# Fitting a nanobody to a four-helix bundle protein

The surface this nanobody covers is a largely helical face of a four-helix bundle protein from Bacteroidota, where leucines and aromatic rings lie among charged side chains. Every structure and every effect on binding described here is predicted by computer, not measured.

Target sequence: MRDYQKLDVWKKSHLMVLYVYKFILPDFPAHEKYDLQSQVKRAAYSVPLNIVEGAGRRTEKDFAHFLDNALGSVQEMEYACFLAKDLEYLEESKYLEIYKMVGEVKAMLIGLIKHLRP

Starting nanobody: EVQLVESGGGLVQPGRSLTLSCAASGFTFNDYLMTWYRQAPGKQRELVAFIYRDLSHDADSVKGRFTISRDNAKNSIYLQMNSLRPEDTALYYCAATRPENLGYGGGLVYWGQGTQVTVSS

Predicted structure:
Amino acid sequence: MRDYQKLDVWKKSHLMVLYVYKFILPDFPAHEKYDLQSQVKRAAYSVPLNIVEGAGRRTEKDFAHFLDNALGSVQEMEYACFLAKDLEYLEESKYLEIYKMVGEVKAMLIGLIKHLRP
Amino acid sequence: EVQLVESGGGLVQPGRSLTLSCAASGFTFNDYLMTWYRQAPGKQRELVAFIYRDLSHDADSVKGRFTISRDNAKNSIYLQMNSLRPEDTALYYCAATRPENLGYGGGLVYWGQGTQVTVSS
């Protein structure tokens, strides 16, 4: 079983979650607390959680399956942040920063999945 | 009392380097999310970099040129600024946030007073 703390994709996804919590979640209005804000929050932390669970699996097939789930969660978060920007909850600069972080995590997930499923 | 004190700013020519320091006192530094911000005249405050334990993120505007680092024994963080450009001219300041205060409402944040960096011919 892998040490998830050595995975670059976990490191980048953890930093992404910290960014979301510090700079994204506070910008939501109170009426979104249980709606869009909650969806952004859940999608964000699901990314590293799926990576961690996959790293604990015995087979590369199972690991890749959980990385697929992580990829789905990062895409969900990307859309939810885009929607938050269009609803004018997020400044353009904050959206562009999270968009870049998401792009990096997506690229790492895709590359690792491809490595595990030649 | 909780204090954050920045130092290392100054006037430099384009293409040169500076190292900023932020020394913390009055709290347990190790588990705080530490952030460098900057604010140029007439502009909004902008994220430069943050560090949590051994993990760091540099904002896109400074990626490849600036590096944040942490020395827990000295209760300090640093910002190594290379290849400085006139657009990097700003007041630079650090902030400290406890991890449990992240998310809803921002939580308790400690701020420094800042150190001026001016990049000009």

Residues are numbered sequentially along each chain, without an antibody numbering scheme. The nanobody uses its three binding loops, CDR1, CDR2 and CDR3, along with part of its framework. Each mutant is a change to the binder, built on and compared with the current lead, the best design so far.

## Aspartate 58 to serine

Is changing aspartate 58 to serine predicted to disrupt association with the target? No, it promotes association, and this mutant becomes the current lead.

Either side chain at this CDR2 position only grazes the target's Glu97, while the binder's Leu33 loses contact with target Leu18. Removing a negative charge near a glutamate may ease repulsion.

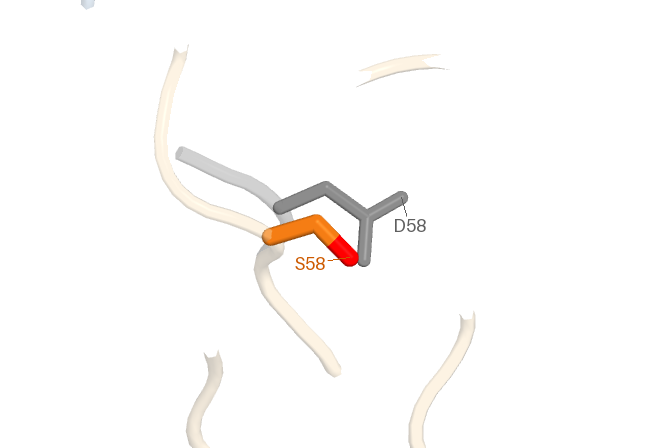
Aspartate 58 to serine, with the old side chain gray and the new one orange; target residues, blue in close-ups, are too distant to appear here. The close-ups each come from a single predicted structure, whose polar contacts are dashed; the text follows the consensus of the predictions, so the two can differ.

## Leucine 102 to tryptophan

Will changing leucine 102 to tryptophan let the binder engage the target more strongly? No, less strongly by prediction, so leucine stays.

In CDR3, leucine rests against the target's Tyr21 and Lys22, whereas tryptophan meets Leu18 and Tyr21. The bulky ring may fit poorly where leucine sits.

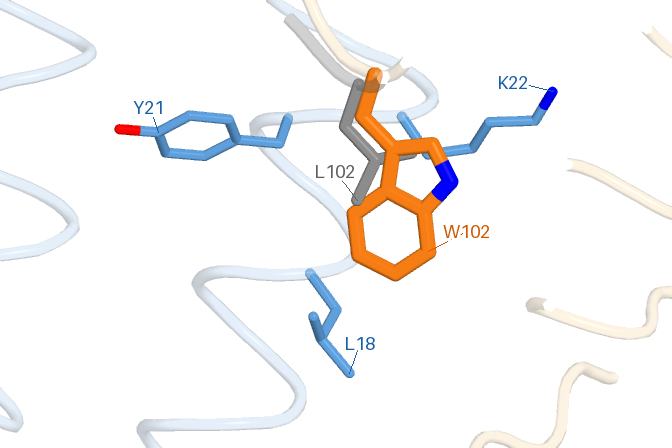
Leucine 102 to tryptophan, beside target Leu18, Tyr21 and Lys22.

## Glycine 105 to lysine

Up, down, or flat: where does predicted binding go on changing glycine 105 to lysine? Sharply up, and the mutation is carried forward.

Both residues merely brush the target's Pro26, so contacts do not explain the gain. A side chain here might restrict CDR3's flexibility or supply a useful charge.

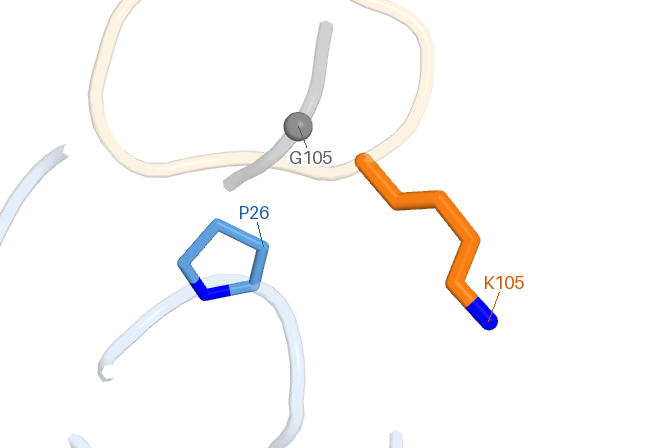
Glycine 105 to lysine, near target Pro26.

## Glycine 106 to asparagine

Could changing glycine 106 to asparagine cost the binder some of its grip? No, the modelled grip stays about as before, and glycine is retained.

Neither residue keeps any lasting contact with the target, which may explain this CDR3 position's indifference.

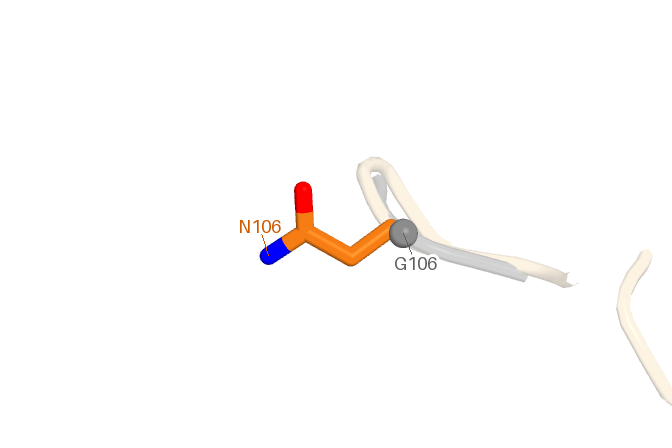
Glycine 106 to asparagine, with no target residue close enough to draw.

## Histidine 57 to valine

Would changing histidine 57 to valine be a gain or a loss for binding? A large predicted loss, so histidine stays.

This CDR2 histidine hydrogen-bonds to the target's Glu97 and lies against Met101. The mutant cannot be placed reliably on the target, leaving its contacts unknown. Valine's short side chain cannot form that hydrogen bond, a plausible reason for the loss.

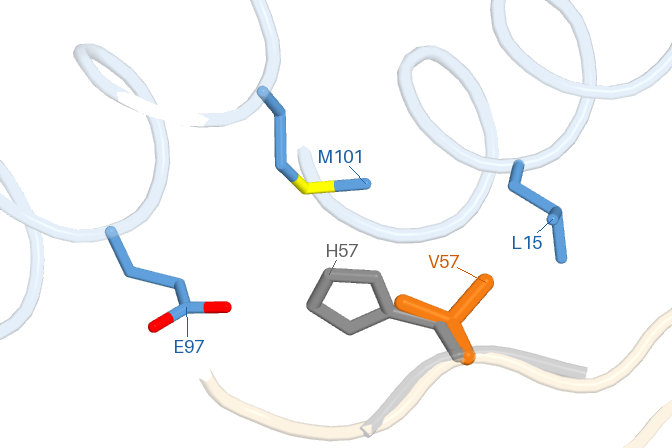
Histidine 57 to valine, laid onto the earlier design's pose, with target Leu15, Glu97 and Met101.

## Phenylalanine 29 to alanine and lysine 105 to arginine

True or false: changing phenylalanine 29 to alanine and lysine 105 to arginine alters predicted binding very little? True, and the current lead stands.

Position 29, in CDR1, has no stable target contact either way. Arginine hydrogen-bonds to the backbone of target Pro26, Asp27 and Phe28, where lysine only skims Pro26, and binder Leu33 gains contact with target Lys22. Extra contacts need not add up to a better design.

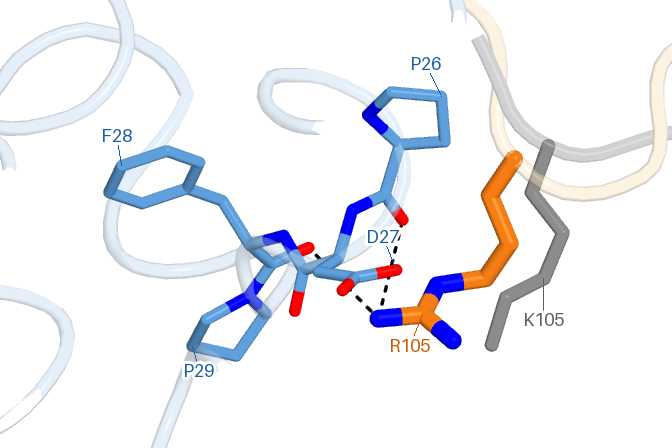
Lysine 105 to arginine, with target Pro26, Asp27, Phe28 and Pro29.

## Phenylalanine 29 to alanine and asparagine 101 to aspartate

Does changing phenylalanine 29 to alanine and asparagine 101 to aspartate disrupt association? No, computed association improves, and both mutations join the current lead.

Neither position holds on to the target before or after, though binder Leu33 again picks up target Lys22. The effect may be indirect, through loop shape or charge. Neither mutation is tested alone, so the credit belongs to the pair.

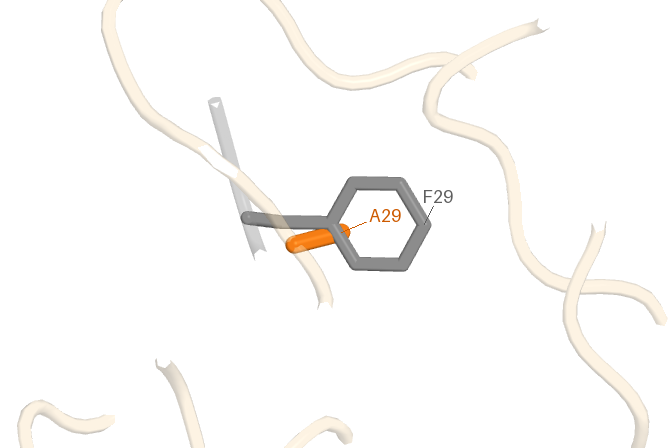
Phenylalanine 29 to alanine, with no target residue near enough to show.

## Leucine 33 to valine

Will changing leucine 33 to valine make the binder engage more strongly? No, it is expected to engage less strongly, and leucine remains.

Both side chains reach from CDR1 to the target's Lys22, which binder Thr35 also touches in the mutant. The shorter valine may cover the lysine's hydrocarbon stem less well.

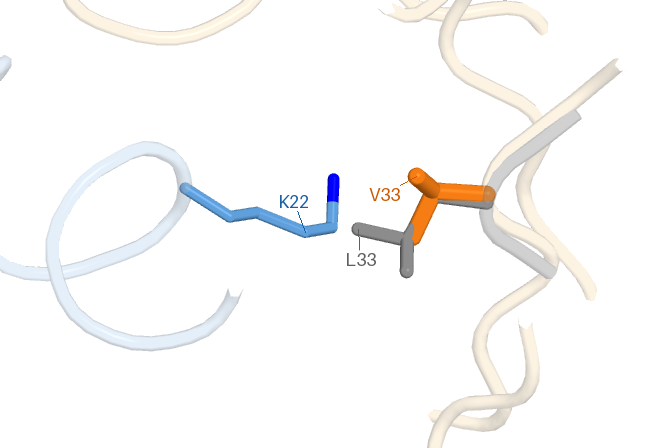
Leucine 33 to valine, beside target Lys22.

## Leucine 102 to valine

Is predicted binding up, down, or flat after changing leucine 102 to valine? Far down, so the current lead is unchanged.

Valine touches the same target residues as leucine, Tyr21 and Lys22, so the partners alone do not explain the drop. Shorter and branched nearer the backbone, it may fill the space less snugly.

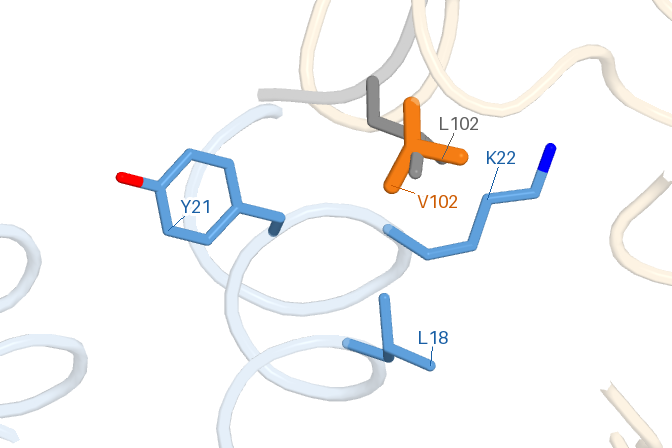
Leucine 102 to valine, with target Leu18, Tyr21 and Lys22.

## Histidine 57 to tyrosine and glycine 103 to glutamate

Could changing histidine 57 to tyrosine and glycine 103 to glutamate loosen the binder's grip? No, the predicted grip is much the same, and neither is adopted.

Tyrosine preserves the hydrogen bond to target Glu97 and the packing against Met101. In CDR3, glutamate gives up glycine's backbone hydrogen bond with target Tyr21, but leans on Tyr21 and Leu25 and forms a salt bridge with Lys41. Gains and losses may cancel.

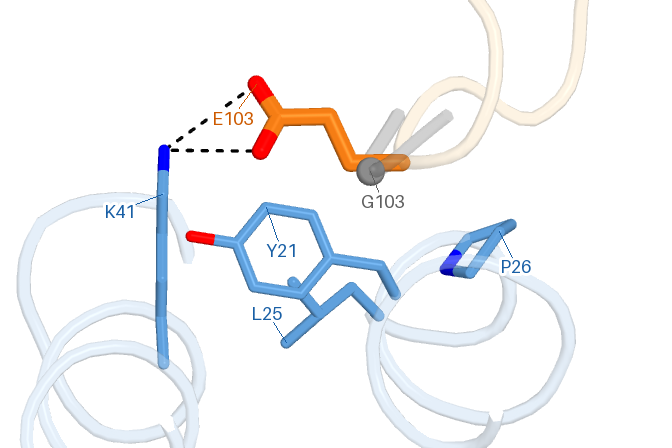
Glycine 103 to glutamate, among target Tyr21, Leu25, Pro26 and Lys41.

## Lysine 105 to leucine

Would binding gain or lose from changing lysine 105 to leucine? It is predicted to lose, so lysine stays.

Leucine, like lysine, hardly reaches the target's Pro26. Since glycine also does worse and arginine is tolerated in a double mutant, positive charge may be what helps here.

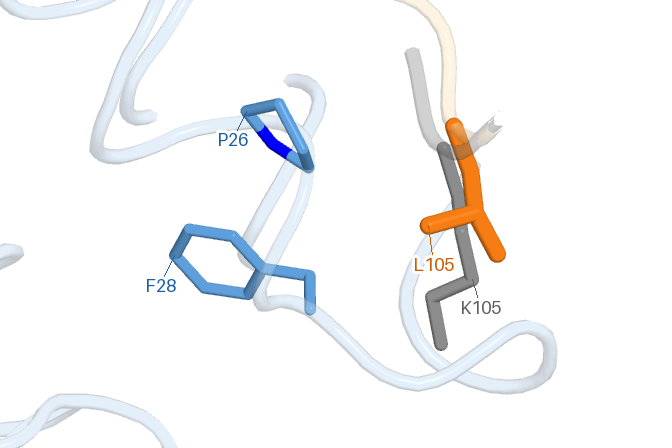
Lysine 105 to leucine, near target Pro26 and Phe28.

## Valine 109 to methionine

True or false: changing valine 109 to methionine makes little difference to binding? False; modelled binding deteriorates, and valine is kept.

This CDR3 valine scarcely meets the target's Lys22, while methionine settles against it. The added contact does not explain the loss, though a longer chain could crowd neighboring binder residues.

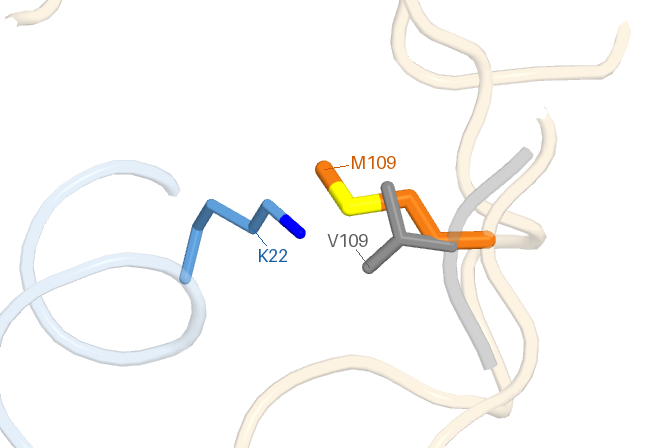
Valine 109 to methionine, beside target Lys22.

## Glycine 103 to isoleucine

Does changing glycine 103 to isoleucine disrupt association? Yes, severely in the prediction, so glycine remains.

The backbone-to-backbone hydrogen bond with target Tyr21 disappears, and isoleucine finds no lasting contact instead. Glutamate, tolerated in a double mutant, also loses that bond but makes new contacts, which suggests the trouble is losing it without compensation.

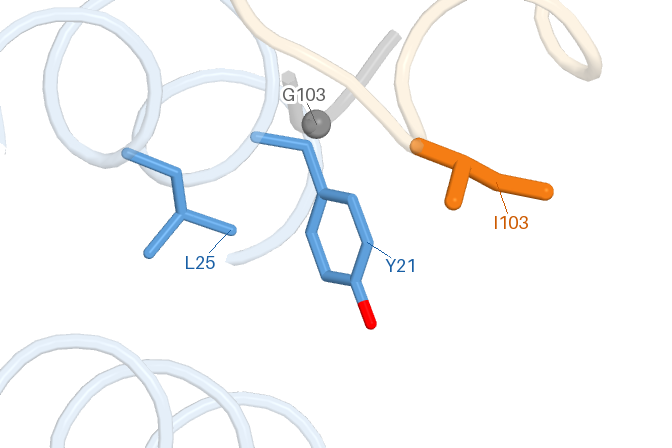
Glycine 103 to isoleucine, with target Tyr21 and Leu25.

## Tyrosine 52 to asparagine

Will changing tyrosine 52 to asparagine strengthen engagement? No, the mutant is computed to bind about as strongly, and tyrosine stays.

Both CDR2 residues lie against target Leu18, so the ring appears dispensable. Elsewhere, binder His57 gains contact with target Leu15, while binder Phe50 loses target Phe23.

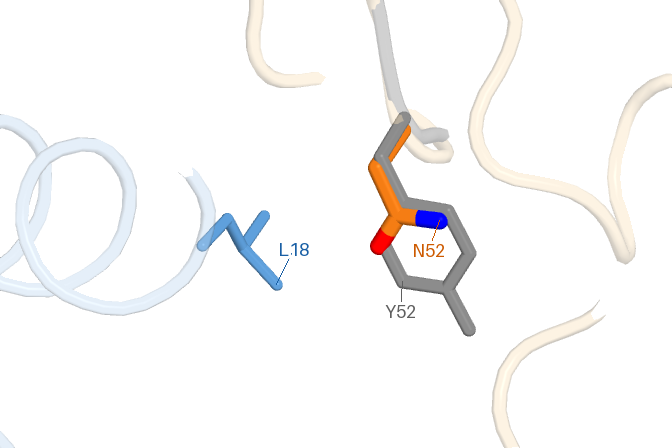
Tyrosine 52 to asparagine, beside target Leu18.

## Tyrosine 52 to tryptophan and leucine 102 to glutamate

Up, down, or flat: how does predicted binding respond to changing tyrosine 52 to tryptophan and leucine 102 to glutamate? Steeply down, and both are dropped.

Tryptophan maintains contact with target Leu18. Glutamate loses leucine's hold on target Tyr21 and Lys22, and binder Thr97 loses its hydrogen bond to that lysine. Putting a charge in a hydrophobic contact is the likelier cause, although the mutations are not separated.

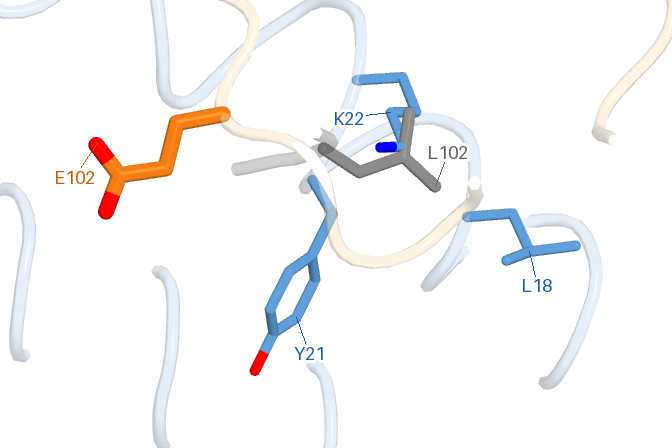
Leucine 102 to glutamate, with target Leu18, Tyr21 and Lys22.

## Threonine 97 to aspartate

Could changing threonine 97 to aspartate cost some grip? No, the expected grip is about the same, and threonine is retained.

This CDR3 position trades a hydrogen bond to target Lys22 for packing and a salt bridge with it, while binder Phe50 loses target Phe23. Either polar partner seems to suit the lysine.

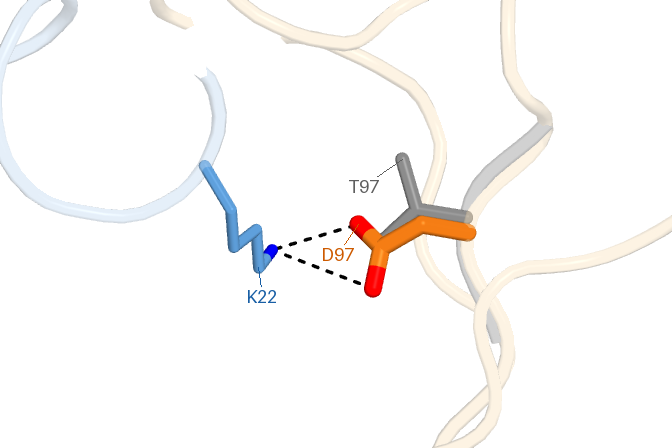
Threonine 97 to aspartate, beside target Lys22.

## Leucine 102 to methionine and tyrosine 104 to isoleucine

Would changing leucine 102 to methionine and tyrosine 104 to isoleucine be a gain or a loss? Neither, for predicted binding, so the current lead stands.

Methionine touches target Leu18 and Lys22 in place of Tyr21 and Lys22, and its flexible hydrophobic chain may stand in for leucine. Binder Tyr104, which contacts target Gln37 and Lys41 in the starting design, now only grazes target Pro26, as does isoleucine.

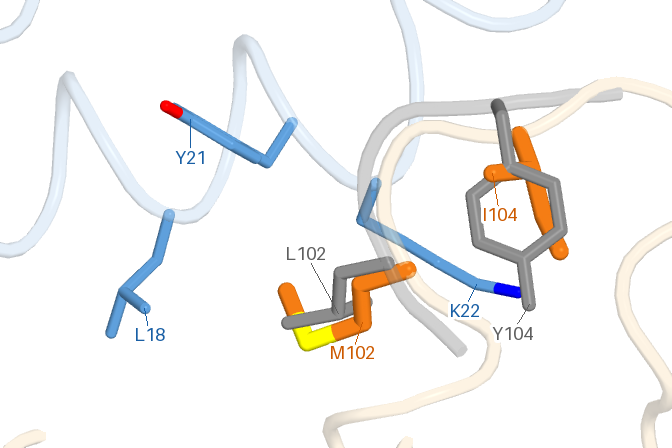
Leucine 102 to methionine and tyrosine 104 to isoleucine, with target Leu18, Tyr21 and Lys22.

## Leucine 55 to aspartate

True or false: changing leucine 55 to aspartate leaves binding nearly unchanged? False; predicted binding weakens, and leucine stays.

This CDR2 leucine nestles among the target's Trp10, Lys11, His14 and Leu15. Aspartate keeps only Lys11 and Leu15, and binder Lys63 loses its salt bridge to target Glu104. A small, charged group probably covers this patch poorly.

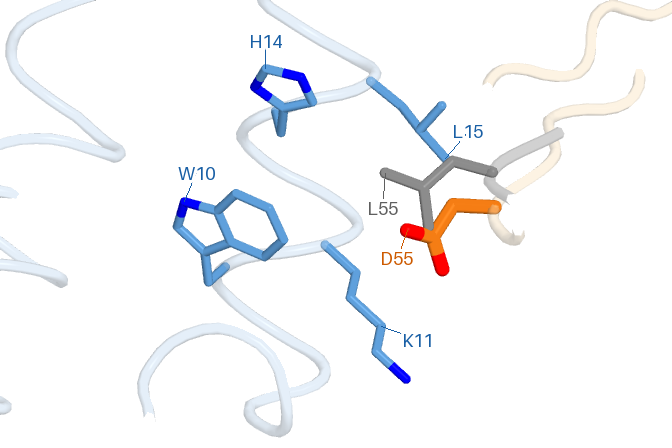
Leucine 55 to aspartate, among target Trp10, Lys11, His14 and Leu15.

## Histidine 57 to arginine and tyrosine 104 to methionine

Does changing histidine 57 to arginine and tyrosine 104 to methionine disrupt association? Yes, modelled association suffers, and neither is kept.

Arginine replaces histidine's hydrogen bond with salt bridges to target Glu97 and Glu104, and still touches Met101. Position 104 continues to skim target Pro26, while binder Phe50 loses target Phe23. The salt bridges may not repay the cost of confining a long, charged chain, but either mutation could be responsible.

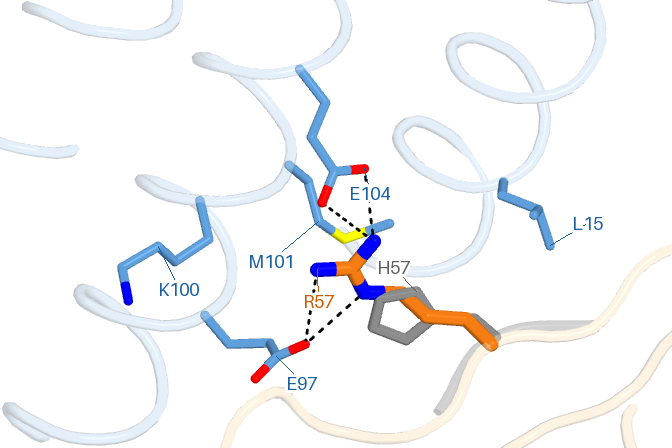
Histidine 57 to arginine, with target Leu15, Glu97, Lys100, Met101 and Glu104.

## What this target wants from a binder

The best design combines phenylalanine 29 to alanine, aspartate 58 to serine, asparagine 101 to aspartate and glycine 105 to lysine. It is predicted to bind far better than the start, with a confidently modelled interface.

Final nanobody: EVQLVESGGGLVQPGRSLTLSCAASGFTANDYLMTWYRQAPGKQRELVAFIYRDLSHSADSVKGRFTISRDNAKNSIYLQMNSLRPEDTALYYCAATRPEDLGYKGGLVYWGQGTQVTVSS

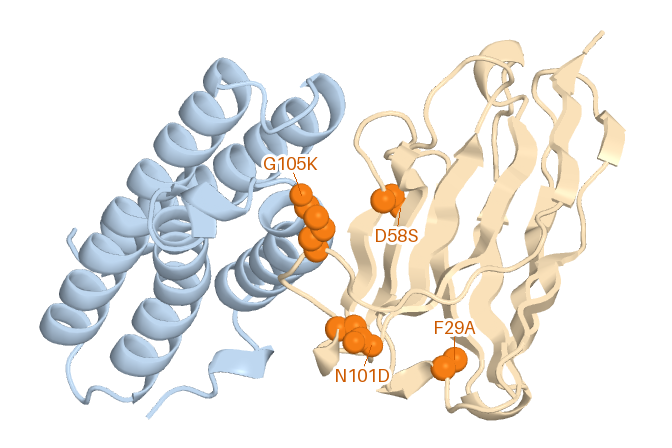
The final complex, with the target pale blue, the binder pale orange and side chains that differ from the start as orange spheres.

The predictions favor hydrophobic cover for the target helix running from Trp10 to Phe23. The binder's Leu55 covers one end, its Tyr37, Leu47 and Phe50 gather around target Phe23 at the other, and its Leu33 and Leu102 meet target Lys22. Binder position 102 suits leucine, or perhaps methionine.

Among the binder's polar contacts, the predictions favor a hydrogen-bonding ring at 57 facing target Glu97, threonine or aspartate at 97 facing target Lys22, and glycine at 103 pairing with the backbone of target Tyr21. Framework Asp60 and Lys63 add salt bridges to target Lys100 and Glu104. At the binder's margins, serine is preferred to aspartate at 58, and a positive side chain is favored at 105.

The changes to avoid, by these predictions, are valine at 33, 57 or 102, tryptophan and probably glutamate at 102, aspartate at 55, isoleucine at 103, leucine at 105 and methionine at 109.